Side-chain swaps in a minibinder against lipoprotein CseA

The target is lipoprotein CseA from Allokutzneria, possibly just one domain of it.

Target sequence: MLVAVPVLLAGCAAPSGVRVEGKAAEVERPLPTTVAGQPVTVDVVALLRGDPKVNEKIKYMLSPCESGRYPVDSRYVDVTGDGISEVVLNVQECRLTAYTGYGYNRSGYVYALPPGQPPVQLFATEESGVVVQPDPGSGLVLVRGRYRAGDRSCCPSGEETTVYSWTGTSFVKAGR

Starting binder: MPRYTYRVRARLLDTGALYTNDVTIDDDDLDDDEIIRRILRELYERFGLPADSVRLWIMRVRQ

Computed backbone of the complex, before any changes:
Amino acid sequence: MLVAVPVLLAGCAAPSGVRVEGKAAEVERPLPTTVAGQPVTVDVVALLRGDPKVNEKIKYMLSPCESGRYPVDSRYVDVTGDGISEVVLNVQECRLTAYTGYGYNRSGYVYALPPGQPPVQLFATEESGVVVQPDPGSGLVLVRGRYRAGDRSCCPSGEETTVYSWTGTSFVKAGR
Amino acid sequence: MPRYTYRVRARLLDTGALYTNDVTIDDDDLDDDEIIRRILRELYERFGLPADSVRLWIMRVRQ
Repeated sequence: MLVAVPVLLAGCAAPSGVRVEGKAAEVERPLPTTVAGQPVTVDVVALLRGDPKVNEKIKYMLSPCESGRYPVDSRYVDVTGDGISEVVLNVQECRLTAYTGYGYNRSGYVYALPPGQPPVQLFATEESGVVVQPDPGSGLVLVRGRYRAGDRSCCPSGEETTVYSWTGTSFVKAGR
Repeated sequence: MPRYTYRVRARLLDTGALYTNDVTIDDDDLDDDEIIRRILRELYERFGLPADSVRLWIMRVRQ
């Protein structure tokens, strides 16, 4: 038991040096259904390849990484409040695995998935180093790595967020 | 000789579960891929998370 070892003094919880917050820190929204019990998903690589609004340099990145996964992170979340999930996409460079955020993220998008209709792009940013995340309270949060001297591309020492809200027709930057 | 602490947020792709872990690395001569590889190894050893199952957000925390 119970001797407070120096390792525990470095952390607030047991086990020492490792803190597991993951299971409670992110709320996962169920996939939407357009037919009872069936999730609505799309081929996100084909979607991006086929969209003339997506820059060709991004389309050139859409090859499988060594893992076999494409370098496209997809999350199905209702970010407009209409009861139907959108898909939030981030395209990143392959680094050892399909996914490492911040400095290796290259673009982000949000598509509406209206039942029986083609997906509709609601938002796009093709600025490197910006990650688009769903935000249940306000729509979207764009997270940018904030780099100081000596920081590596993987690993900024700070981050900066910008909140966007759905207006019914578009996402707009919240004040400040 | 330099020792850095990295704050890692790992999201499991299949479930959305988020894990937070601090990893300290002596990294004077390492490139980004080696730092990421060591972080992925630590996540696997401590949580059983396969390297191809997570998305990472890595910040360097000053000491």

All structures and binding outcomes here are computed, and none is measured.

Trial 1 begins with the starting binder as the baseline. With D32->Y + M59->L, predicted binding weakens. D32, in the binder's helix, forms a salt bridge with target R152 and hydrogen bonds to Y104 and the backbone of S153 and C154. Tyrosine keeps only the packing against R152 and C154. In the binder's third strand, L59 still meets target Y102 and E159 but trades G158 for P156, and the pose moves. Losing the aspartate's polar network is the likelier cost, though the swaps aren't separated. Both are dropped.

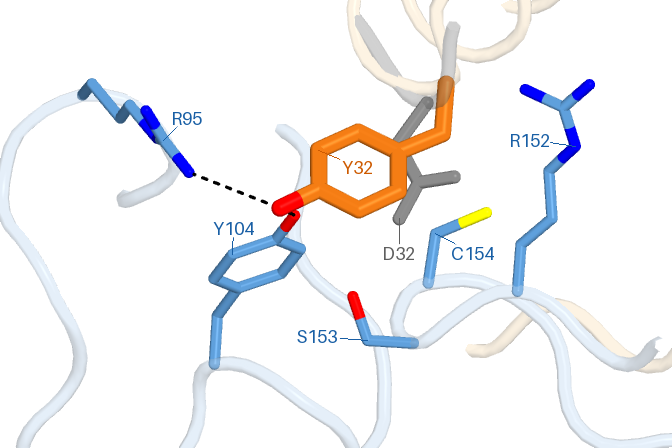
D32->Y near target Y104, R152, S153 and C154, with the old binder laid onto the new pose (old side chain gray, new one orange, target residues blue). Throughout, dashed lines are the polar contacts of just the one model drawn; a bond that most other predictions lack is treated as absent in the text.

In trial 2, in the presence of R9->I + R11->V, predicted binding is diminished. Both arginines sit on the binder's first strand. R9 pairs with target E159 and hydrogen bonds to Y102, while R11 pairs with D73 and lies against R75. The short hydrophobic replacements only graze the target, and the binder shifts. This acidic pair seems to call for reach and positive charge, so the arginines stay.

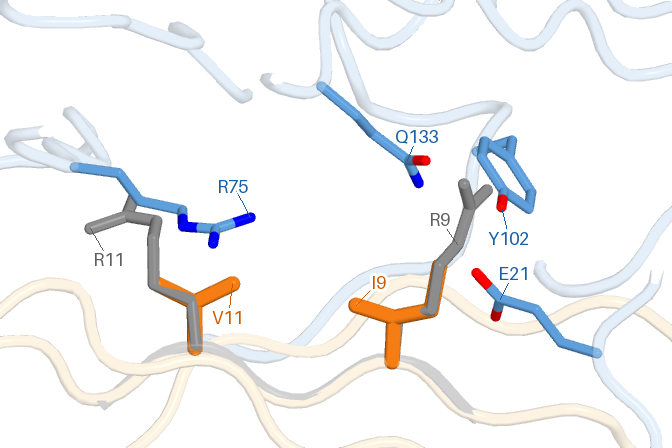
R9->I and R11->V near target R75, Y102 and Q133, with the old binder overlaid on the new pose.

In trial 3, L30->A + E42->D has essentially no effect on predicted binding. Binder loop residue 30 hydrogen bonds to target R152 through its backbone, which alanine does equally well. Helix position 42 has no lasting target contact with either acid. The pose moves and sheds a few contacts elsewhere, and the baseline is unchanged.

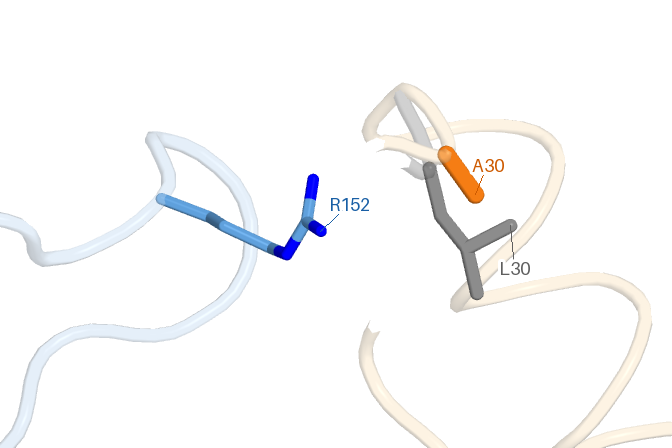
L30->A beside target R152.

Under D31->E + L56->H, in trial 4, computed affinity holds steady. Binder loop residue 31 only brushes target R152 either way. In the third strand, H56 keeps leucine's packing on target T100 and backbone pairing with G101, and adds a hydrogen bond to T100 and backbone pairing with Y99. New hydrogen bonds may merely repay the cost of taking polar groups out of water. Neither swap is kept.

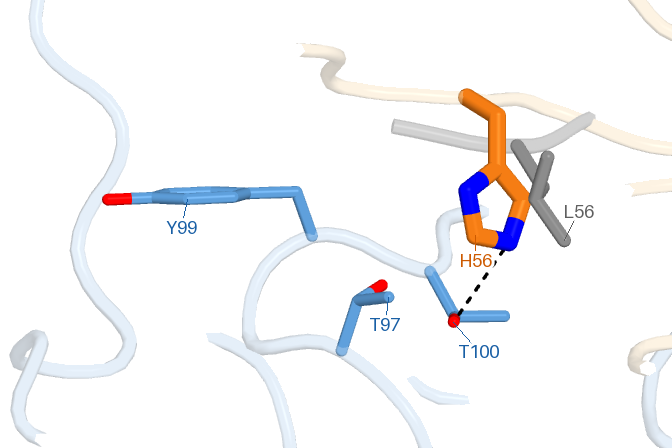
L56->H with target T97, Y99 and T100.

When A17->H + I35->Y enters the baseline in trial 5, modelled binding declines. H17, on the binder's second strand, reaches target V27 and P30, where alanine had no stable contact. In the helix, Y35 keeps isoleucine's packing on target R152 and adds a hydrogen bond to it. But the pose shifts, binder R55 loses target N90 and N105, and binder M59 comes off Y102. The extra bulk may unseat the third strand, and the pair is discarded.

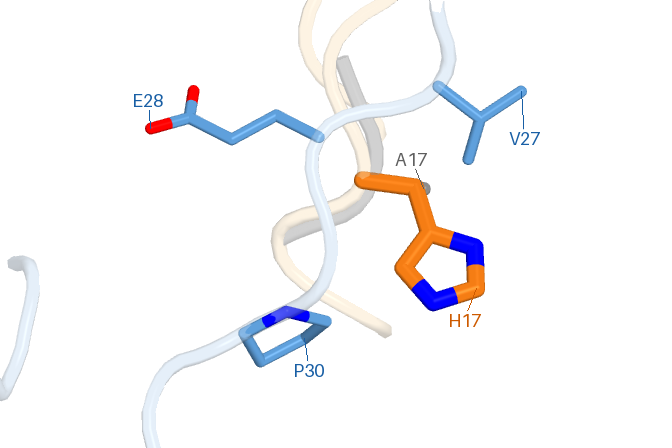
A17->H near target V27, E28 and P30, with the old binder overlaid on the new pose.

With A17->E + W57->M, in trial 6, predicted binding improves. E17 picks up a contact with target V27. In the binder's third strand, tryptophan rests on target Y102, whereas methionine keeps Y102 and also reaches V131 and V143. A flexible, nonpolar chain plausibly fits this hydrophobic patch better than a rigid ring, although either swap could contribute. The gain comes despite binder R55 again losing N90 and N105. Both swaps join the baseline.

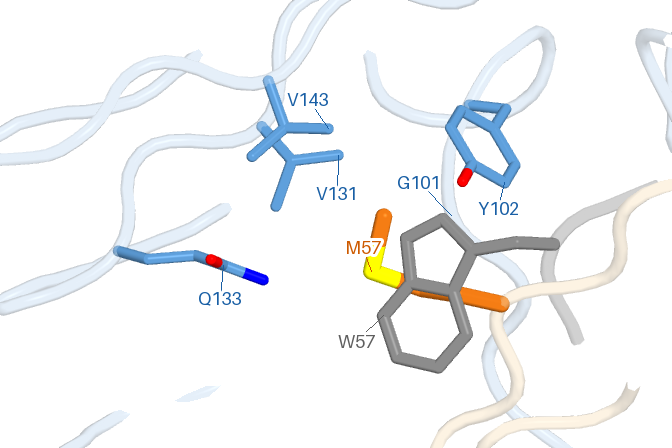
W57->M among target G101, Y102, V131, Q133 and V143.

In trial 7, in the presence of D32->L + M59->Y, predicted binding is greatly diminished. No reliable pose emerges, so there are no new contacts to read. Leucine cannot reproduce the aspartate's bonds to target R152, Y104 and the nearby backbone, and tyrosine may fit poorly where methionine lies against target Y102, G158 and E159. These two binder positions change together in trial 1 as well, so the blame can't be divided. D32 and M59 stay.

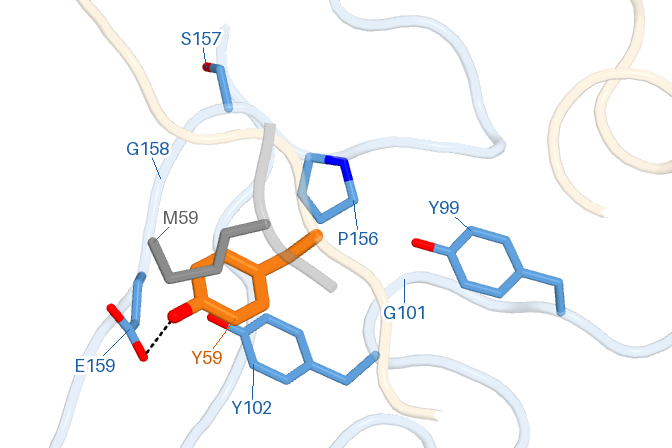
M59->Y with target Y102, P156, G158 and E159.

In trial 8, I35->V + R55->K leaves predicted binding about where it is. Valine still leans on target R152, so a slightly smaller helix residue seems sufficient. In the binder's third strand, R55 packs against target D73, Q92 and Y99 and forms a salt bridge with D73. Lysine still touches D73 but loses the bridge, turning to A98, T100 and the T97 backbone as the pose moves. Neither swap is carried forward.

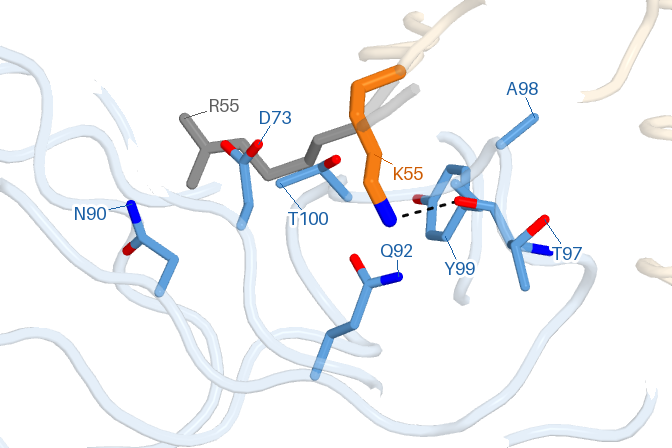
R55->K with target D73, Q92, T97, A98, Y99 and T100.

Under R46->F + R55->L, in trial 9, expected affinity holds steady. Binder helix residue 46 goes from skimming target K23 to having no consistent contact. L55 packs against target D73 and Y99 with no charge at all. Taken with the lysine result, this suggests that the salt bridge from position 55 is dispensable. The baseline stands.

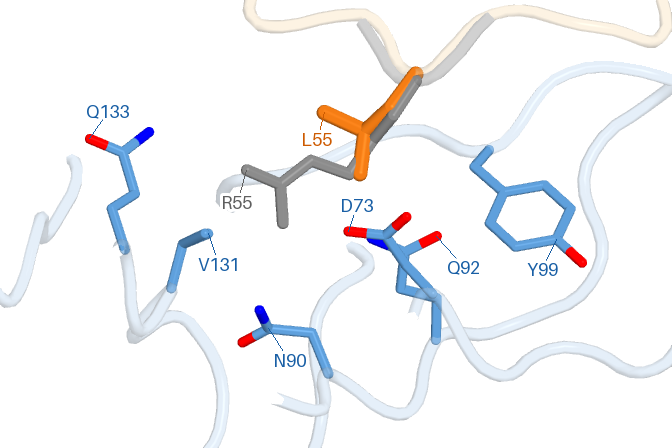
R55->L with target D73, N90, Q92 and Y99.

When R11->H + I36->S is introduced in trial 10, modelled binding declines sharply. Histidine loses the salt bridge to target D73 and hardly reaches R75. I36, in the binder's helix, packs against target L96 and C154, while the small, polar serine only grazes T97 and T100. The pose shifts, and binder D32 no longer packs against target Y104. Removing a charge pair and a hydrophobic contact together may explain the size of the drop. Both swaps are dropped.

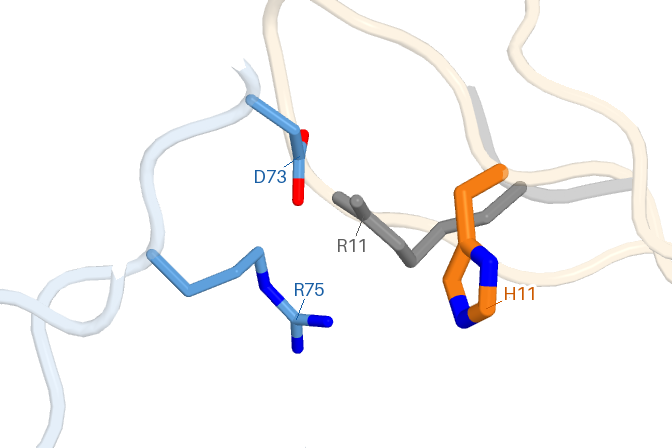
R11->H near target D73 and R75.

With R9->G + R11->Y, in trial 11, predicted binding weakens. Glycine has no side chain to offer target Y102 or E159, and tyrosine gives up D73 for faint contact with target L9 and Q133. The binder moves and its second strand gains contacts with target K23 and A24, which apparently don't compensate. As in trial 2, both salt bridges are gone, and the baseline keeps its arginines.

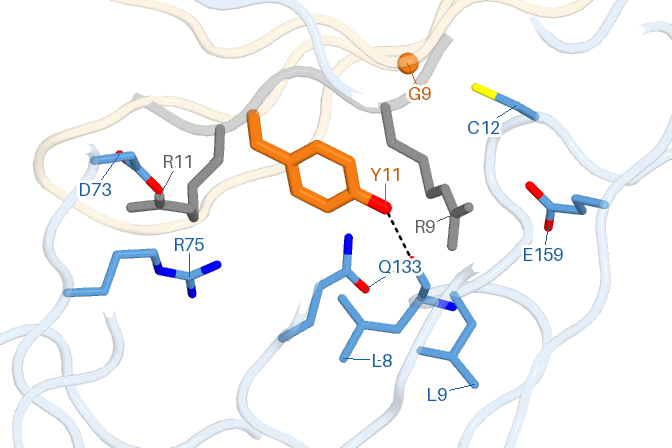
R9->G and R11->Y with target L9, D73, R75, Q133 and E159.

In trial 12, in the presence of L18->Q + A51->L, predicted binding appears unaffected. On the binder's second strand, leucine and glutamine at 18 both merely skim the target around E26. Loop residue 51 goes from brushing target T97 and A98 to hydrogen bonding with T97, but through its backbone, so the larger side chain seems to add little. Neither swap is adopted.

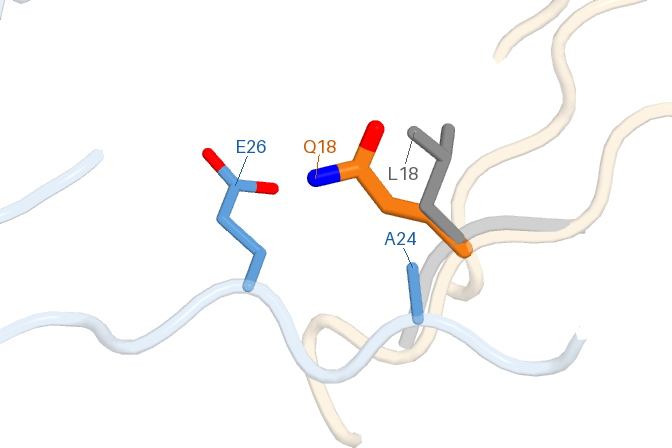
L18->Q near target A24 and E26, with the old binder overlaid on the new pose.

In trial 13, D31->Y + F47->L makes no clear difference to predicted binding. Tyrosine at binder position 31 has only the glancing contact with target R152 that aspartate and glutamate have. Helix position 47 has no persistent contact in either the baseline or the variant. Both sites look peripheral, and the baseline stays as it is.

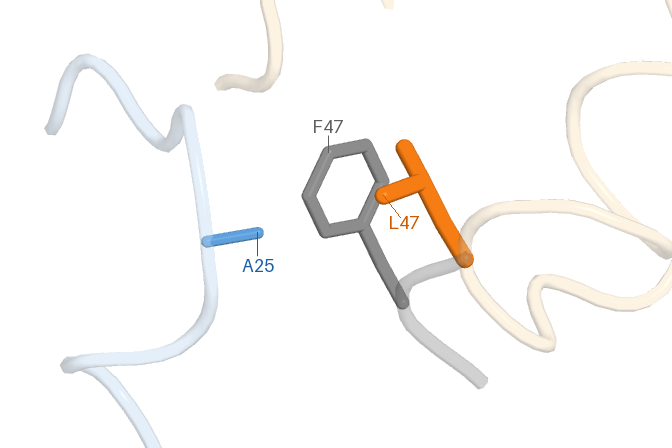
F47->L with target A25.

Under D14->L + E17->D, in trial 14, computed affinity holds steady, although the pose moves. Binder loop residue 14 has no regular target contact before or after, and the shorter D17 loses glutamate's contact with target V27. That contact therefore seems to matter little, which points toward M57 as the more useful half of trial 6 without proving it. These swaps are not kept.

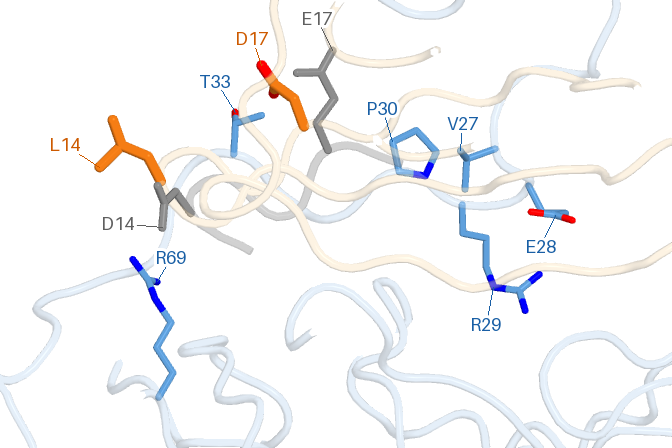
D14->L and E17->D with target V27, E28, P30 and R69.

When D33->S + R55->Y goes into the baseline in trial 15, modelled binding improves. In the binder's helix, S33 gives up a salt bridge with target R95 and just brushes L96. Y55 loses the bridge to target D73 but keeps packing on D73, Q92 and Y99, extends to G101 and V131, and hydrogen bonds to N105 in a shifted pose. A broad ring with a polar tip plausibly fills this site better than arginine, lysine or leucine, though S33 is never tested alone. Both swaps enter the baseline.

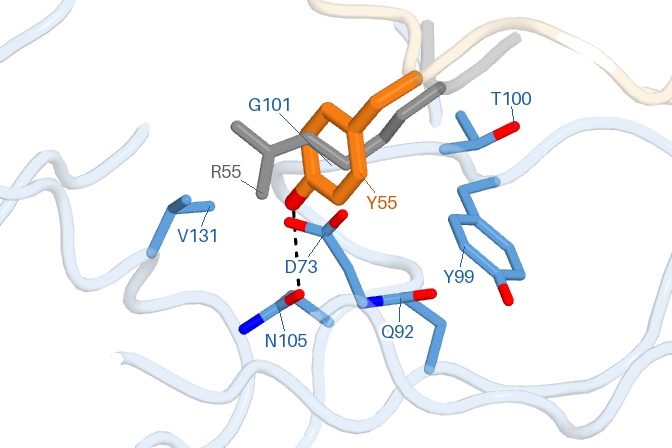
R55->Y among target D73, Q92, Y99, G101, N105 and V131.

With R11->N + I36->L, in trial 16, predicted binding weakens. Asparagine still lies against target R75 but makes no salt bridge to D73. Leucine, although the same size as isoleucine, loses target C154 and only grazes L96 and T100, so branching may matter at this helix position. Since I36 only ever changes alongside R11, its own share is uncertain. Both swaps are discarded.

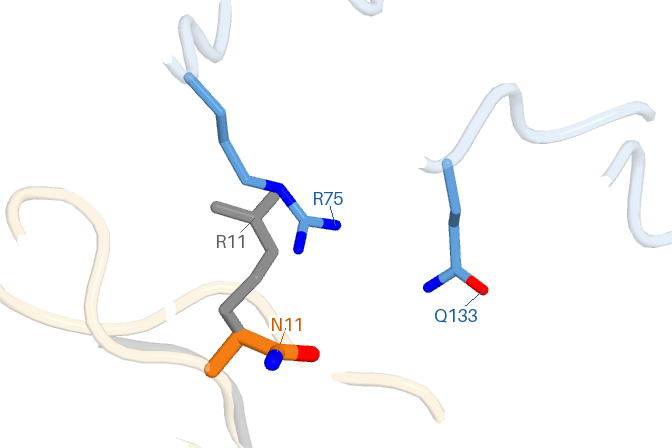
R11->N near target R75 and Q133, with the old binder overlaid on the new pose.

In trial 17, in the presence of L12->D + R60->K, predicted binding appears unchanged. Binder position 12, on the first strand, has no steady partner on the target in either form. In the third strand, K60 loses arginine's hydrogen bond to the target G150 backbone but keeps the salt bridge with D151 and backbone pairing with P156. The pose shifts, and binder D27 and D32 lose their salt bridges to target R152 with no evident penalty, so D32's charge pair may be only part of its role. The baseline is retained.

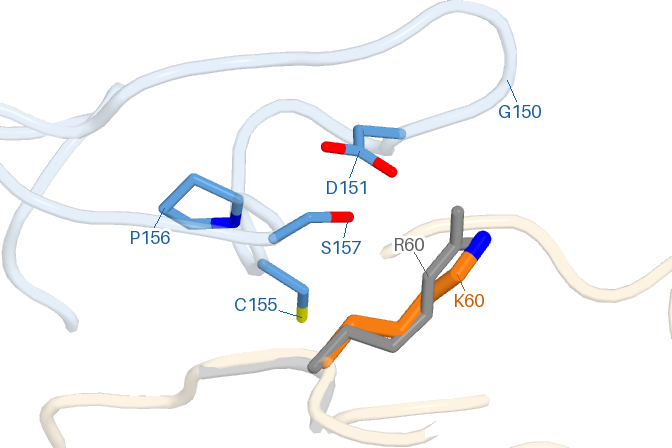
R60->K with target G150, D151 and P156, with the old binder overlaid on the new pose.

In trial 18, L13->Q + I58->M weakens predicted binding. Q13, in a binder loop, keeps leucine's contact with target Y99 and adds a hydrogen bond to D73. M58, in the third strand, touches target C155 just as isoleucine does. These local contacts don't explain the decline. It may come from the shifted pose, in which binder D32 stops packing on target Y104, binder L56 leaves A98 and binder R60 loses G150. Neither swap is kept.

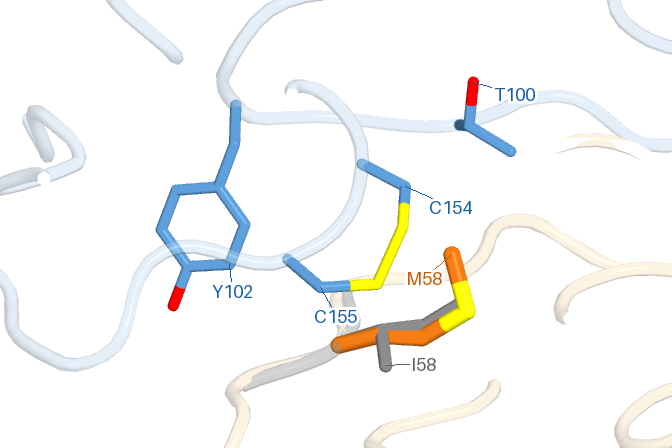
I58->M with target T100, Y102, C154 and C155, with the old binder overlaid on the new pose.

The best design overall is the one from trial 15, carrying A17->E + D33->S + R55->Y + W57->M. It is predicted to bind far better than the starting binder, and its interface is modelled with confidence.

Final binder: MPRYTYRVRARLLDTGELYTNDVTIDDDDLDDSEIIRRILRELYERFGLPADSVYLMIMRVRQ

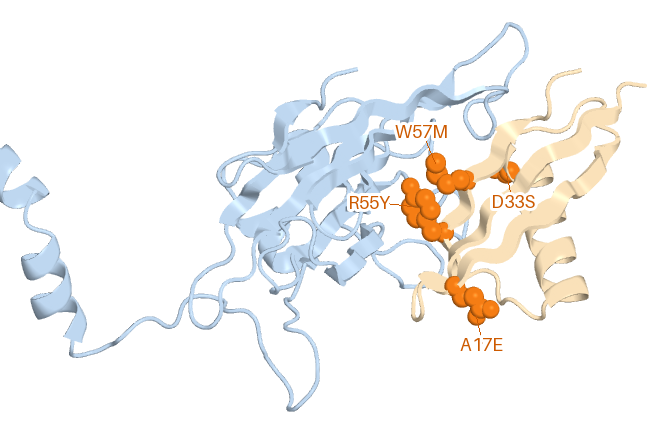
The final complex, with the target in pale blue, the binder in pale orange and the side chains that differ from the start as orange spheres.

For this target, the predictions favor a binder whose third strand pairs its backbone with target Y99, G101 and P156, and whose side chains cover the adjoining surface. That means tyrosine at binder position 55, spanning target Y99 and V131 and bonding to N105, and flexible methionine at 57 against Y102, V131 and V143. They also favor keeping binder M59 against target Y102, with either arginine or lysine at 60 facing D151.

Around that strand, the predictions favor long, positive side chains at binder positions 9 and 11 for target E159 and D73. In the helix, they favor aspartate at 32 for target Y104, R152 and the C154 backbone, and isoleucine at 36 against L96 and C154. All of these preferences are inferred from paired swaps.

The changes to avoid are those that accompany weaker predicted binding: replacing R11, which loses in every pair tried, putting hydrophobic residues at 32, and adding bulk at 17 and 35 together. Binder L13 and I58 are also best left in place, while the swaps tried at 12, 14, 18, 31, 42, 46 and 47 change little. An extra hydrogen bond is not enough reason to keep a swap, especially if the binder gives up established contacts to make it.